# Fitting a minibinder to an arginine-rich surface

How do you hold on to a surface made largely of loops and studded with arginines? Charged and polar groups are comfortable in water, so a binder that covers them must offer something in return: carboxylates, hydrogen bonds, and close packing against the greasier parts of their side chains.

That is the problem posed by our target, a DUF1848 domain-containing protein from Aminivibrio.

Target sequence: MIVSASRRTDIPAFYAPWLERRLEDGFVLVRNPRNPAQVRRISLAPDDVDCFVFWTKDARPLSGLLDRLDGAGYPYYFQWTVTPYGSGLEPGIAPKEEILAAFRALAGRLGSHRVVWRYDPVIVSEQYPAERHREEFSRMCRFLEGSTERCVLSFVDIYRKNRGRGFREASPEIMHGLVRSFAGSAAGRGISLHTCCEAEDFGGEGIPRGACVDRTLAERIAGHPLDAGKDRNQRPLCGCAASADIGAYDTCPAGCLYCYAVRDLRTAEANRARHDPDSPFLVP

We begin with a helical minibinder of 94 residues: MDFIEFIVENPDDLEAIEEYFKKIFLEFLEERGEDEDVEEFVEYFMEFIEYFLENNPDPNDFYWSFDEKSDQDHNPDKDEILSEFFQFVMRLAQ

Modelled complex:
Amino acid sequence: MIVSASRRTDIPAFYAPWLERRLEDGFVLVRNPRNPAQVRRISLAPDDVDCFVFWTKDARPLSGLLDRLDGAGYPYYFQWTVTPYGSGLEPGIAPKEEILAAFRALAGRLGSHRVVWRYDPVIVSEQYPAERHREEFSRMCRFLEGSTERCVLSFVDIYRKNRGRGFREASPEIMHGLVRSFAGSAAGRGISLHTCCEAEDFGGEGIPRGACVDRTLAERIAGHPLDAGKDRNQRPLCGCAASADIGAYDTCPAGCLYCYAVRDLRTAEANRARHDPDSPFLVP
Amino acid sequence: MDFIEFIVENPDDLEAIEEYFKKIFLEFLEERGEDEDVEEFVEYFMEFIEYFLENNPDPNDFYWSFDEKSDQDHNPDKDEILSEFFQFVMRLAQ
């Protein structure tokens, strides 16, 4: 099974001690977010985990666990989000110079194919106009050359949680202009661009739709085919492989204003107060 | 009648499933005092139902299958409303 940790909360940045305990115990308990009475036990035994996919804005707190993962034979890779946004949009995230240096260090350890860069979401605003995105993306491409082979792009969607925060969807014209500029910045640097779950088609700019949970990459890292007959065969509309996500909604302390996984900061604070690093549940 | 059991017991009658969903979703919207685009939610829900029914449907996996599809589709506004609707359905079953 591919195990995501996590699209719902930044486990590497904020819950590394909990994950360590889960690996020691060899399992995690997950409540269904739509029916909390339903609990699923997910085995974390090395033979049961085909690959971990780590989702994070800062992998440094997980660094001390990587030797244990390697020693136990766990395949894994990182989906690492690096955006140009400062504390106004990402108050719980370290300064970008530190994050970029940490990204490079991890890629130096694991190889550039095992740290996927996410420039996600792209938010076009007065503070972050298209020109600023072009400059910041180009600068990040220069810093991350040799440290990643892939950048996944996504544009912000307007939904109820973020509607009153000054976000707006970029026009198709603005999106295509940015994607062309980003493609130019990545060209010749060994960084391929992809989108994931985007309605707008960027095939004309040479940007294919990719997979957020990439089965092919997971098989490459594991060194063997994964069980295709039990992959639920129902490939997602975004091309993602099926995975078991071990996180919980409304638990991430990062405070990103655009986050879809934290509905209410007070609920997230209450859930974090209930967190017990020794519990098989992220929130007991 | 249990809504999830009706779906599993009538996998070939998509029209009956759609009609049942629409009926109880309208009741949910009335209780909630909301003005949603019912036809848009019918389409969204029926996409999930087709996904669920194609994968050896088991009533015990219904909410897990929705969670799986929701993670793939990334539609937080509709998923939030359908999650509240499922809480309403669970209350009806008590």
């Amino acid at each position: 099974m591919i195990v995501s940790a996590s699209r719902r909360t930044d486990i590497p940045a904020f819950y590394a001690p909990w994950l360590e305990r889960r690996l020691e115990d060899g399992f995690v308990l997950v409540r269904n977010p739509r029916n909390p009475a339903q609990v699923r036990r997910i085995s974390l035994a090395p033979d049961d985990v085909d690959c971990f996919v780590f989702w994070t804005k800062d992998a440094r707190p997980l660094s001390g666990l990587l030797d244990r993962l390697d020693g136990a034979g766990y395949p894994y890779y990182f989906q690492w989000t690096v955006t140009p946004y400062g504390s106004g949009l990402e108050p719980g995230i370290a300064p970008k110079e530190e994050i970029l240096a940490a990204f490079r260090a991890l890629a130096g350890r694991l190889g550039s194919h095992r740290v996927v860069w996410r420039y996600d979401p792209v938010i076009v605003s007065e503070q972050y106009p298209a020109e600023r995105h072009r400059e910041e993306f180009s600068r990040m491409c220069r810093f991350l050359e040799g440290s990643t082979e892939r950048c996944v792009l996504s544009f912000v969607d307007i939904y109820r949680k973020n509607r009153g925060r000054g976000f707006r969807e970029a026009s198709p014209e603005i999106m295509h202009g940015l994607v062309r500029s980003f493609a130019g910045s990545a060209a010749g640097r060994g960084i391929s661009l992809h989108t994931c779950c985007e309605a707008e088609d960027f095939g004309g700019e040479g940007i294919p739709r990719g997979a957020c949970v990439d089965r092919t990459l997971a098989e490459r890292i594991a060194g063997h085919p994964l069980d295709a007959g039990k992959d639920r065969n129902q490939r997602p509309l975004c091309g993602c492989a099926a995975s078991a996500d071990i996180g919980a909604y409304d638990t991430c302390p990062a405070g990103c204003l655009y986050c879809y996984a934290v509905r209410d900061l007070r609920t997230a604070e209450a859930n974090r107060a209930r967190h017990d690093p020794d519990s098989p549940f992220l929130v007991p | 009648m249990d809504f999830i059991e009706f779906i599993v017991e009538n996998p070939d009658d998509l029209e009956a499933i759609e009609e049942y969903f629409k009926k109880i979703f309208l009741e949910f919207l009335e209780e909630r005092g909301e003005d949603e685009d019912v036809e848009e939610f019918v389409e969204y829900f029926m996409e999930f139902i087709e996904y669920f029914l194609e994968n050896n449907p088991d009533p015990n996996d219904f909410y897990w299958s929705f969670d799986e599809k929701s993670d793939q589709d990334h539609n937080p506004d509709k998923d939030e409303i359908l999650s509240e609707f499922f809480q309403f359905v669970m209350r009806l079953a008590q």

All structures and binding effects here are computed, and only experiments could confirm them. Each trial makes one or two substitutions in the best design so far, which we call the parent.

## Helix 4 and its surroundings

The first trial pairs Q72R in binder helix 4 with S83T in helix 5, and the result is superior by the score. Where Q72 rested on target P236, R72 hydrogen-bonds to the backbone of target K230. T83 keeps serine's hydrogen bond to target R34 and adds packing, plausibly through its extra methyl group. Binder E68 loses a salt bridge to target R232. We cannot divide the credit, and both substitutions go forward.

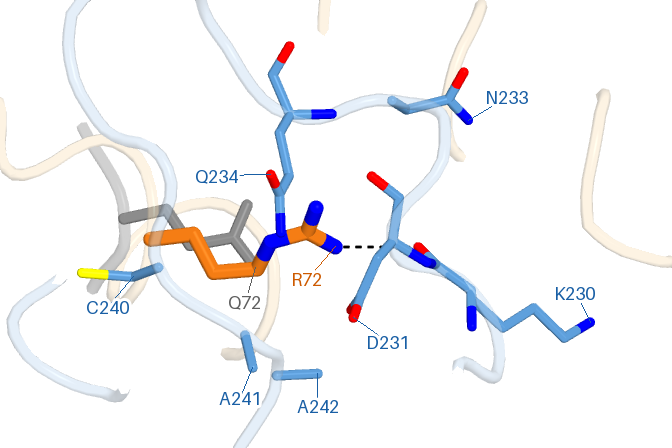
Q72R is shown with the old side chain in gray, the new one in orange, and target residues including K230, C240 and A242 in blue. Dashes in these pictures mark polar contacts in a single prediction; the discussion ignores those that don't recur across predictions.

Next come Y51Q and E54W in helix 3, and this variant is expected to be a far weaker binder. In the parent, Y51 lies against target N233 and E54 hydrogen-bonds to it. The variant cannot be placed reliably on the target. Lost contacts or tryptophan's bulk could be responsible, and we keep the parent.

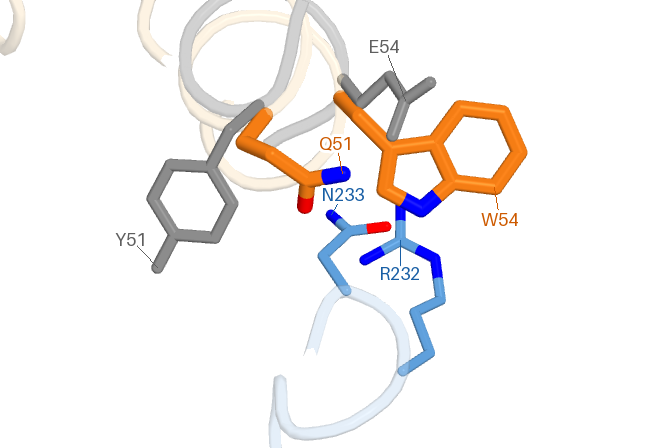
Y51Q and E54W appear near target R232 and N233, with the variant laid onto the parent's pose.

With H74P, in the loop after helix 4, the modelled interaction gets stronger. Histidine touched target C197 and Y260, while proline touches only Y260, and binder Y63 stops packing against target R34. Those losses do not explain a gain, but proline restricts the backbone and may hold the loop in a useful shape. P74 joins the parent.

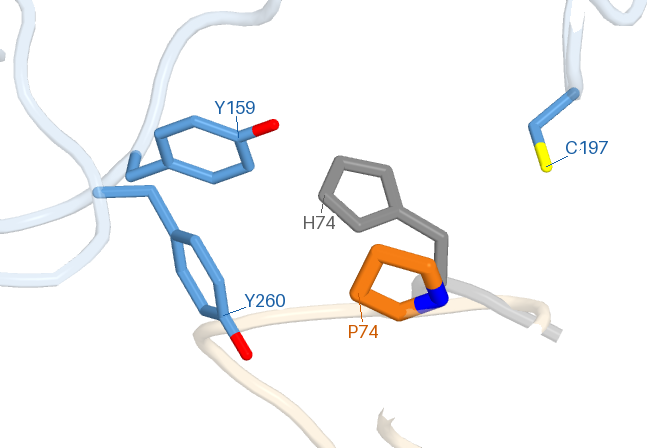
H74P is seen with target Y159, C197 and Y260.

D35E lengthens an acidic side chain in another binder loop, and the score is essentially unchanged. Neither residue makes a lasting contact with the target, so the extra methylene probably has little to act on. We keep D35.

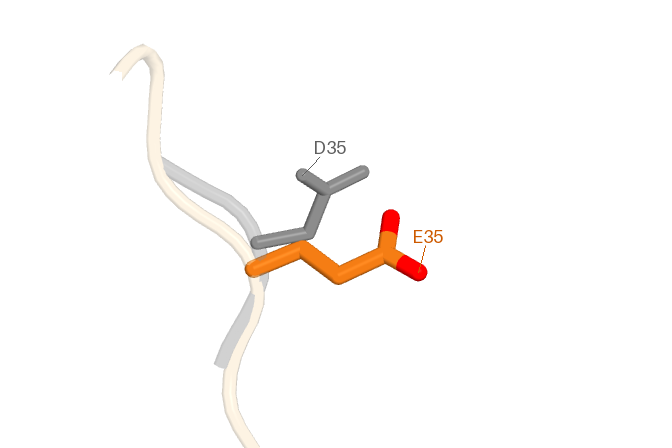
D35E is shown with no target residue near enough to draw.

## Around target R8, R34 and N35

Now make the same exchange in helix 4, D67E. The modelled interaction gets much weaker. Aspartate forms salt bridges with target R8 and R34 and packs against P33 and R34. Glutamate retains all of these except the packing on R34. The likely lesson is that a longer side chain can reach the same charges yet fit poorly between them. D67 stays.

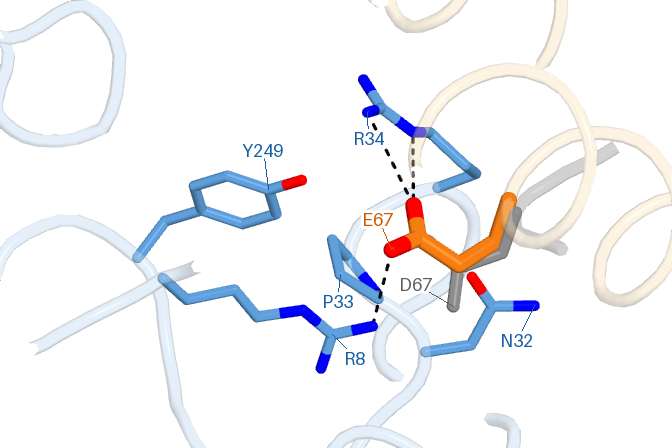
D67E sits among target R8, P33 and R34.

K69E with R72F, both in helix 4, is far inferior by the score. K69 has no steady partner, and in this parent R72 only grazes a patch that includes target D231, C240 and A242. No dependable binding pose emerges for the variant. Removing two positive charges while adding an acid and a ring is a large chemical change, but such light contacts do not identify the cause. Neither substitution is kept.

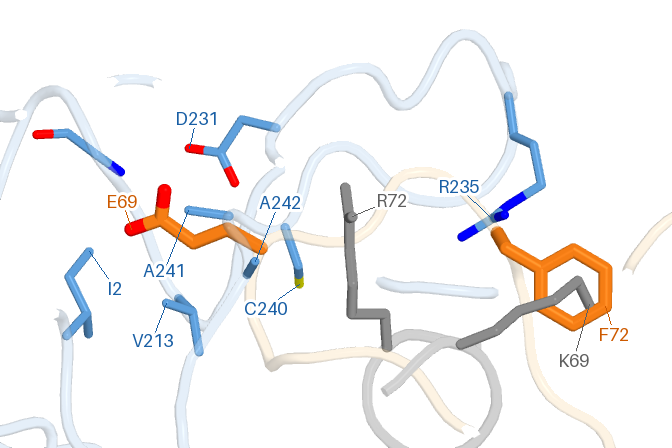
R72F and K69E are laid onto the parent's pose, near target residues including R215, D231, R235 and C240.

Combining Y63W in helix 4 with D73Y in the following loop gives what is expected to be a weaker binder. W63 preserves the backbone hydrogen bond to target N32 and the packing on N35 and Q38, and also reaches R34. Y73 leans on target C238, whereas aspartate merely brushed C197.

Elsewhere, binder W64 and Q87 gain contacts, but S70 loses its hydrogen bond to target R34, and P74 and M90 lose their packing. The larger residues may win contacts at the expense of better ones, and the parent stands.

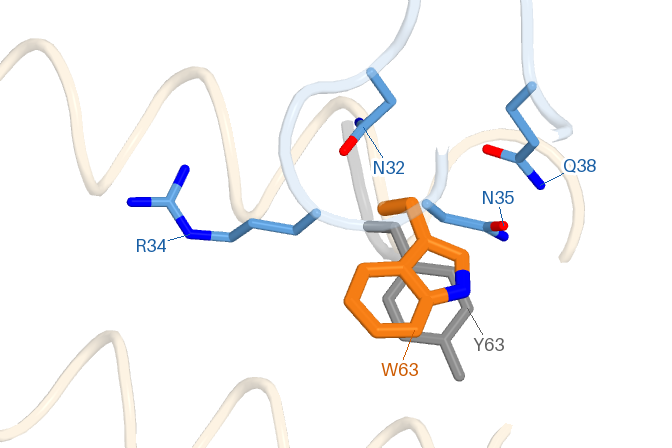
Y63W is drawn beside target N32, R34, N35 and Q38.

S70G removes a small side chain from helix 4, and the modelled interaction becomes far weaker. The serine's hydrogen bond to target R34 disappears, the binder shifts, and its W64 loses a hydrogen bond to target Q38. The hydroxyl probably helps position the binder, and glycine may also loosen the helix. We retain serine.

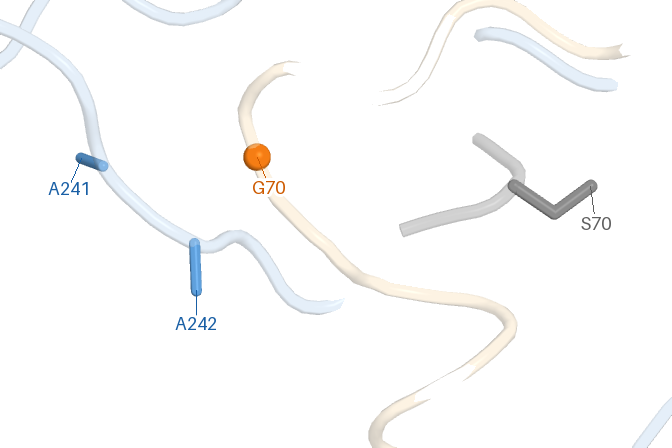
S70G is shown near target A241 and A242, with the parent laid onto the new pose.

In helix 5, M90A is inferior by the score. Methionine lies against target N35, and alanine makes no steady contact, presumably because it is too short. Even a polar target residue can offer a packing surface. M90 remains.

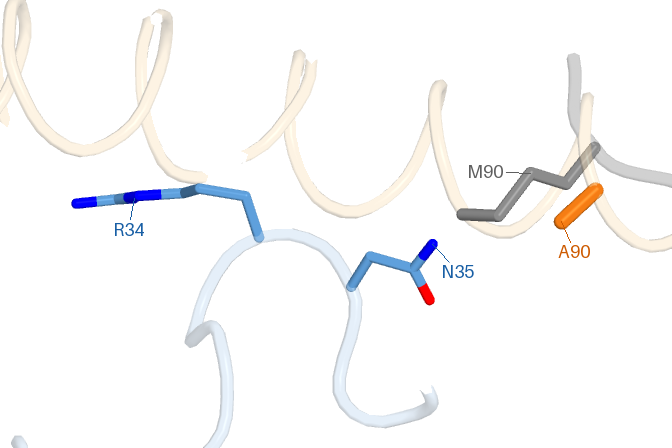
M90A appears with target R34 and N35.

## The central helix and its flanks

Back in helix 4, E68K with R72V leaves the modelled interaction about as strong as before. Both original residues touch the target only lightly. K68 now hydrogen-bonds to target Q234, V72 packs against target L237 and C240, and binder Y51, N55 and Q87 pick up contacts too. More contacts need not mean stronger predicted binding, and the pair is not adopted.

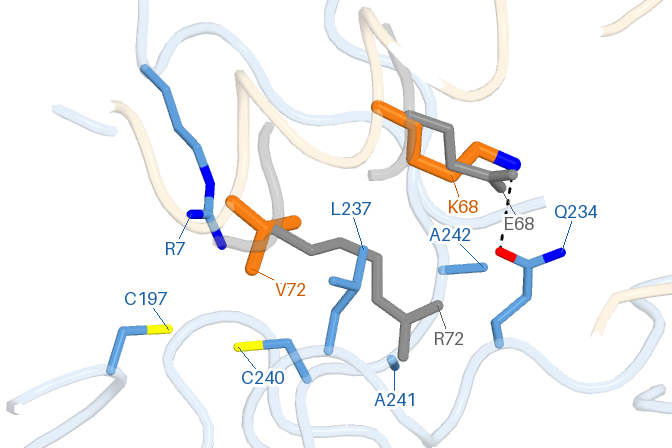
R72V and E68K are shown with target residues including Q234, L237 and C240.

The next trial joins the loop substitution E36I to S70N in helix 4, and we get a weaker predicted binder. Isoleucine gives up glutamate's salt bridge to target R160. Asparagine keeps the hydrogen bond to target R34, packs against it, and adds a bond to Y249. Binder F66 gains packing on target R34, while Y63 loses its contact with target Q38. Either the missing charge or the larger residue at position 70 could be costly, and both are set aside.

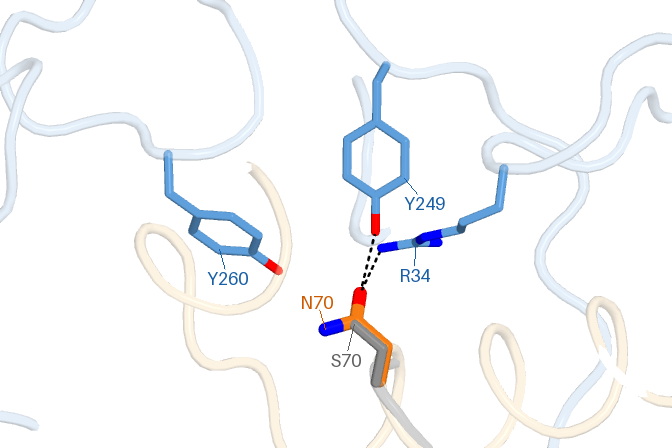
S70N is seen beside target R34, Y249 and Y260.

What about W64F in helix 4, together with D79N in helix 5? The variant is far inferior by the score. W64 spreads across target N32, Q38, V39 and R40 and hydrogen-bonds to Q38, while D79 hardly reaches target R34. Phenylalanine is smaller and lacks the indole NH, making it the natural suspect. However, the variant's pose is uncertain and neither substitution is tested alone. The parent is unchanged.

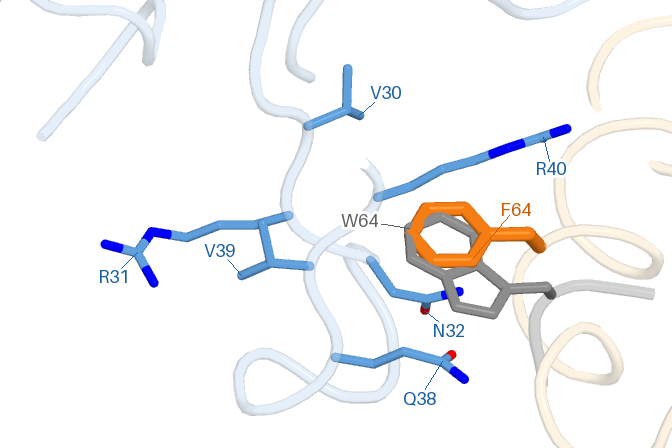
W64F is drawn with target residues including N32, Q38, V39 and R40.

When E68L in helix 4 accompanies P76Y in helix 5, the modelled interaction gets weaker. Leucine loses glutamate's faint contact with target A242. Tyrosine packs on target Y159 and Y260 as proline did, but binder P74 comes away from Y260. Binder D71 is no longer close to the like-charged target D245, yet any relief is evidently insufficient. Tyrosine may disturb the neighbouring loop, though E68L could also contribute. We take neither.

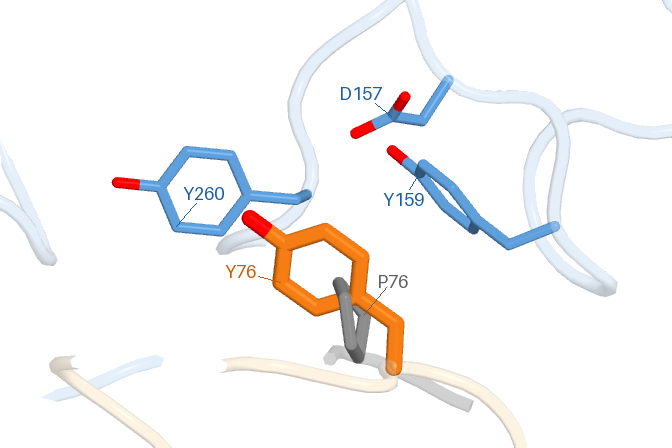
P76Y sits near target D157, Y159 and Y260.

E68S, on its own, is expected to give a weaker binder. Serine trades the glancing contact with target A242 for a hydrogen bond to N233, and binder E34 gains a salt bridge to target R160. These contacts do not account for the result. Nor is charge alone a convincing explanation, since lysine was tolerated here alongside R72V. E68 stays.

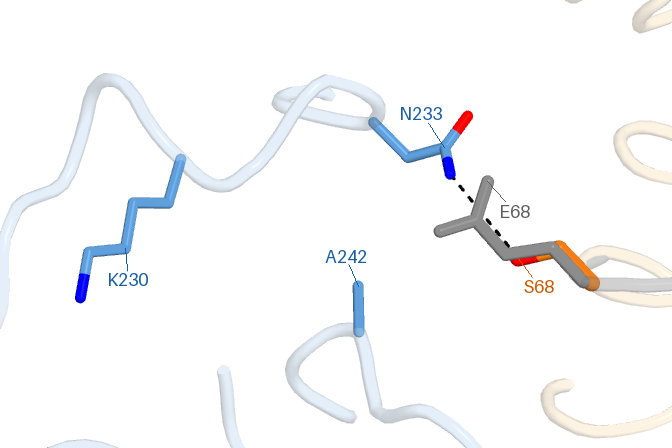
E68S is shown with target K230, N233 and A242.

Y51W in helix 3 with Q87H in helix 5 is superior by the score. In the current parent, neither position holds a steady contact. W51 now rests against target Q234, while H87 hydrogen-bonds to the backbone of target R34 and packs against P36. The rings plausibly extend the interface, though we cannot tell which matters more. Both are carried forward.

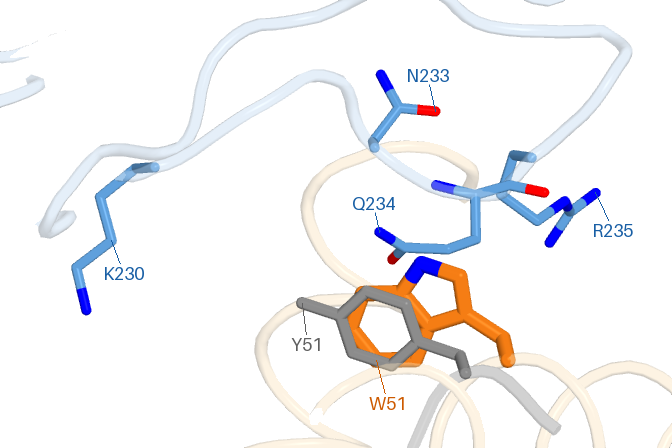
Y51W appears beside target K230, N233, Q234 and R235.

## The whole interface

The best design carries Y51W, Q72R, H74P, S83T and Q87H. It is far superior to the starting design by the score, and its interface is predicted with confidence.

Its sequence is: MDFIEFIVENPDDLEAIEEYFKKIFLEFLEERGEDEDVEEFVEYFMEFIEWFLENNPDPNDFYWSFDEKSDRDPNPDKDEILTEFFHFVMRLAQ

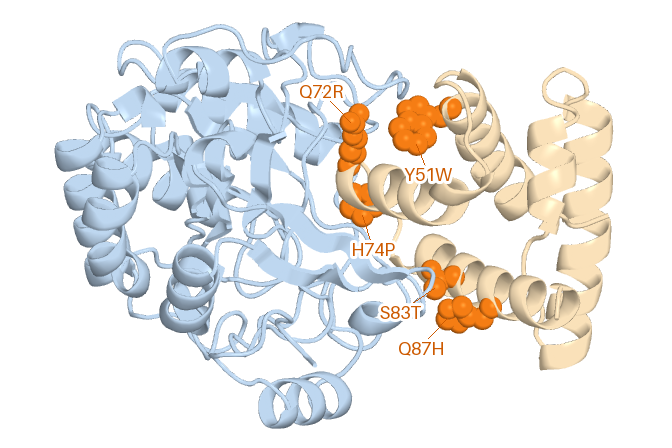
The final complex has the target in pale blue and the binder in pale orange, with side chains that differ from the start as orange spheres.

So what does this target want? The predictions favor a closely fitted set of partners for its R8 and R34. The clearest evidence supports a short acid at binder position 67 and a small hydroxyl at 70. Binder D71 adds a salt bridge to R8, while F66, T83 and H87 gather around R34.

Around that centre, the models favor a long nonpolar side chain at 90 against target N35, and proline at 74 against target Y260. Paired substitutions give less direct support to tryptophan at 64 over the target's Q38 to R40 strand, tryptophan at 51 on target Q234, proline at 76, and an acid at 36 facing target R160.

The predictions argue against lengthening D67, stripping the side chains from S70 or M90, and adding bulk that displaces existing contacts. On this surface, they reward the fit of a contact more consistently than the addition of another.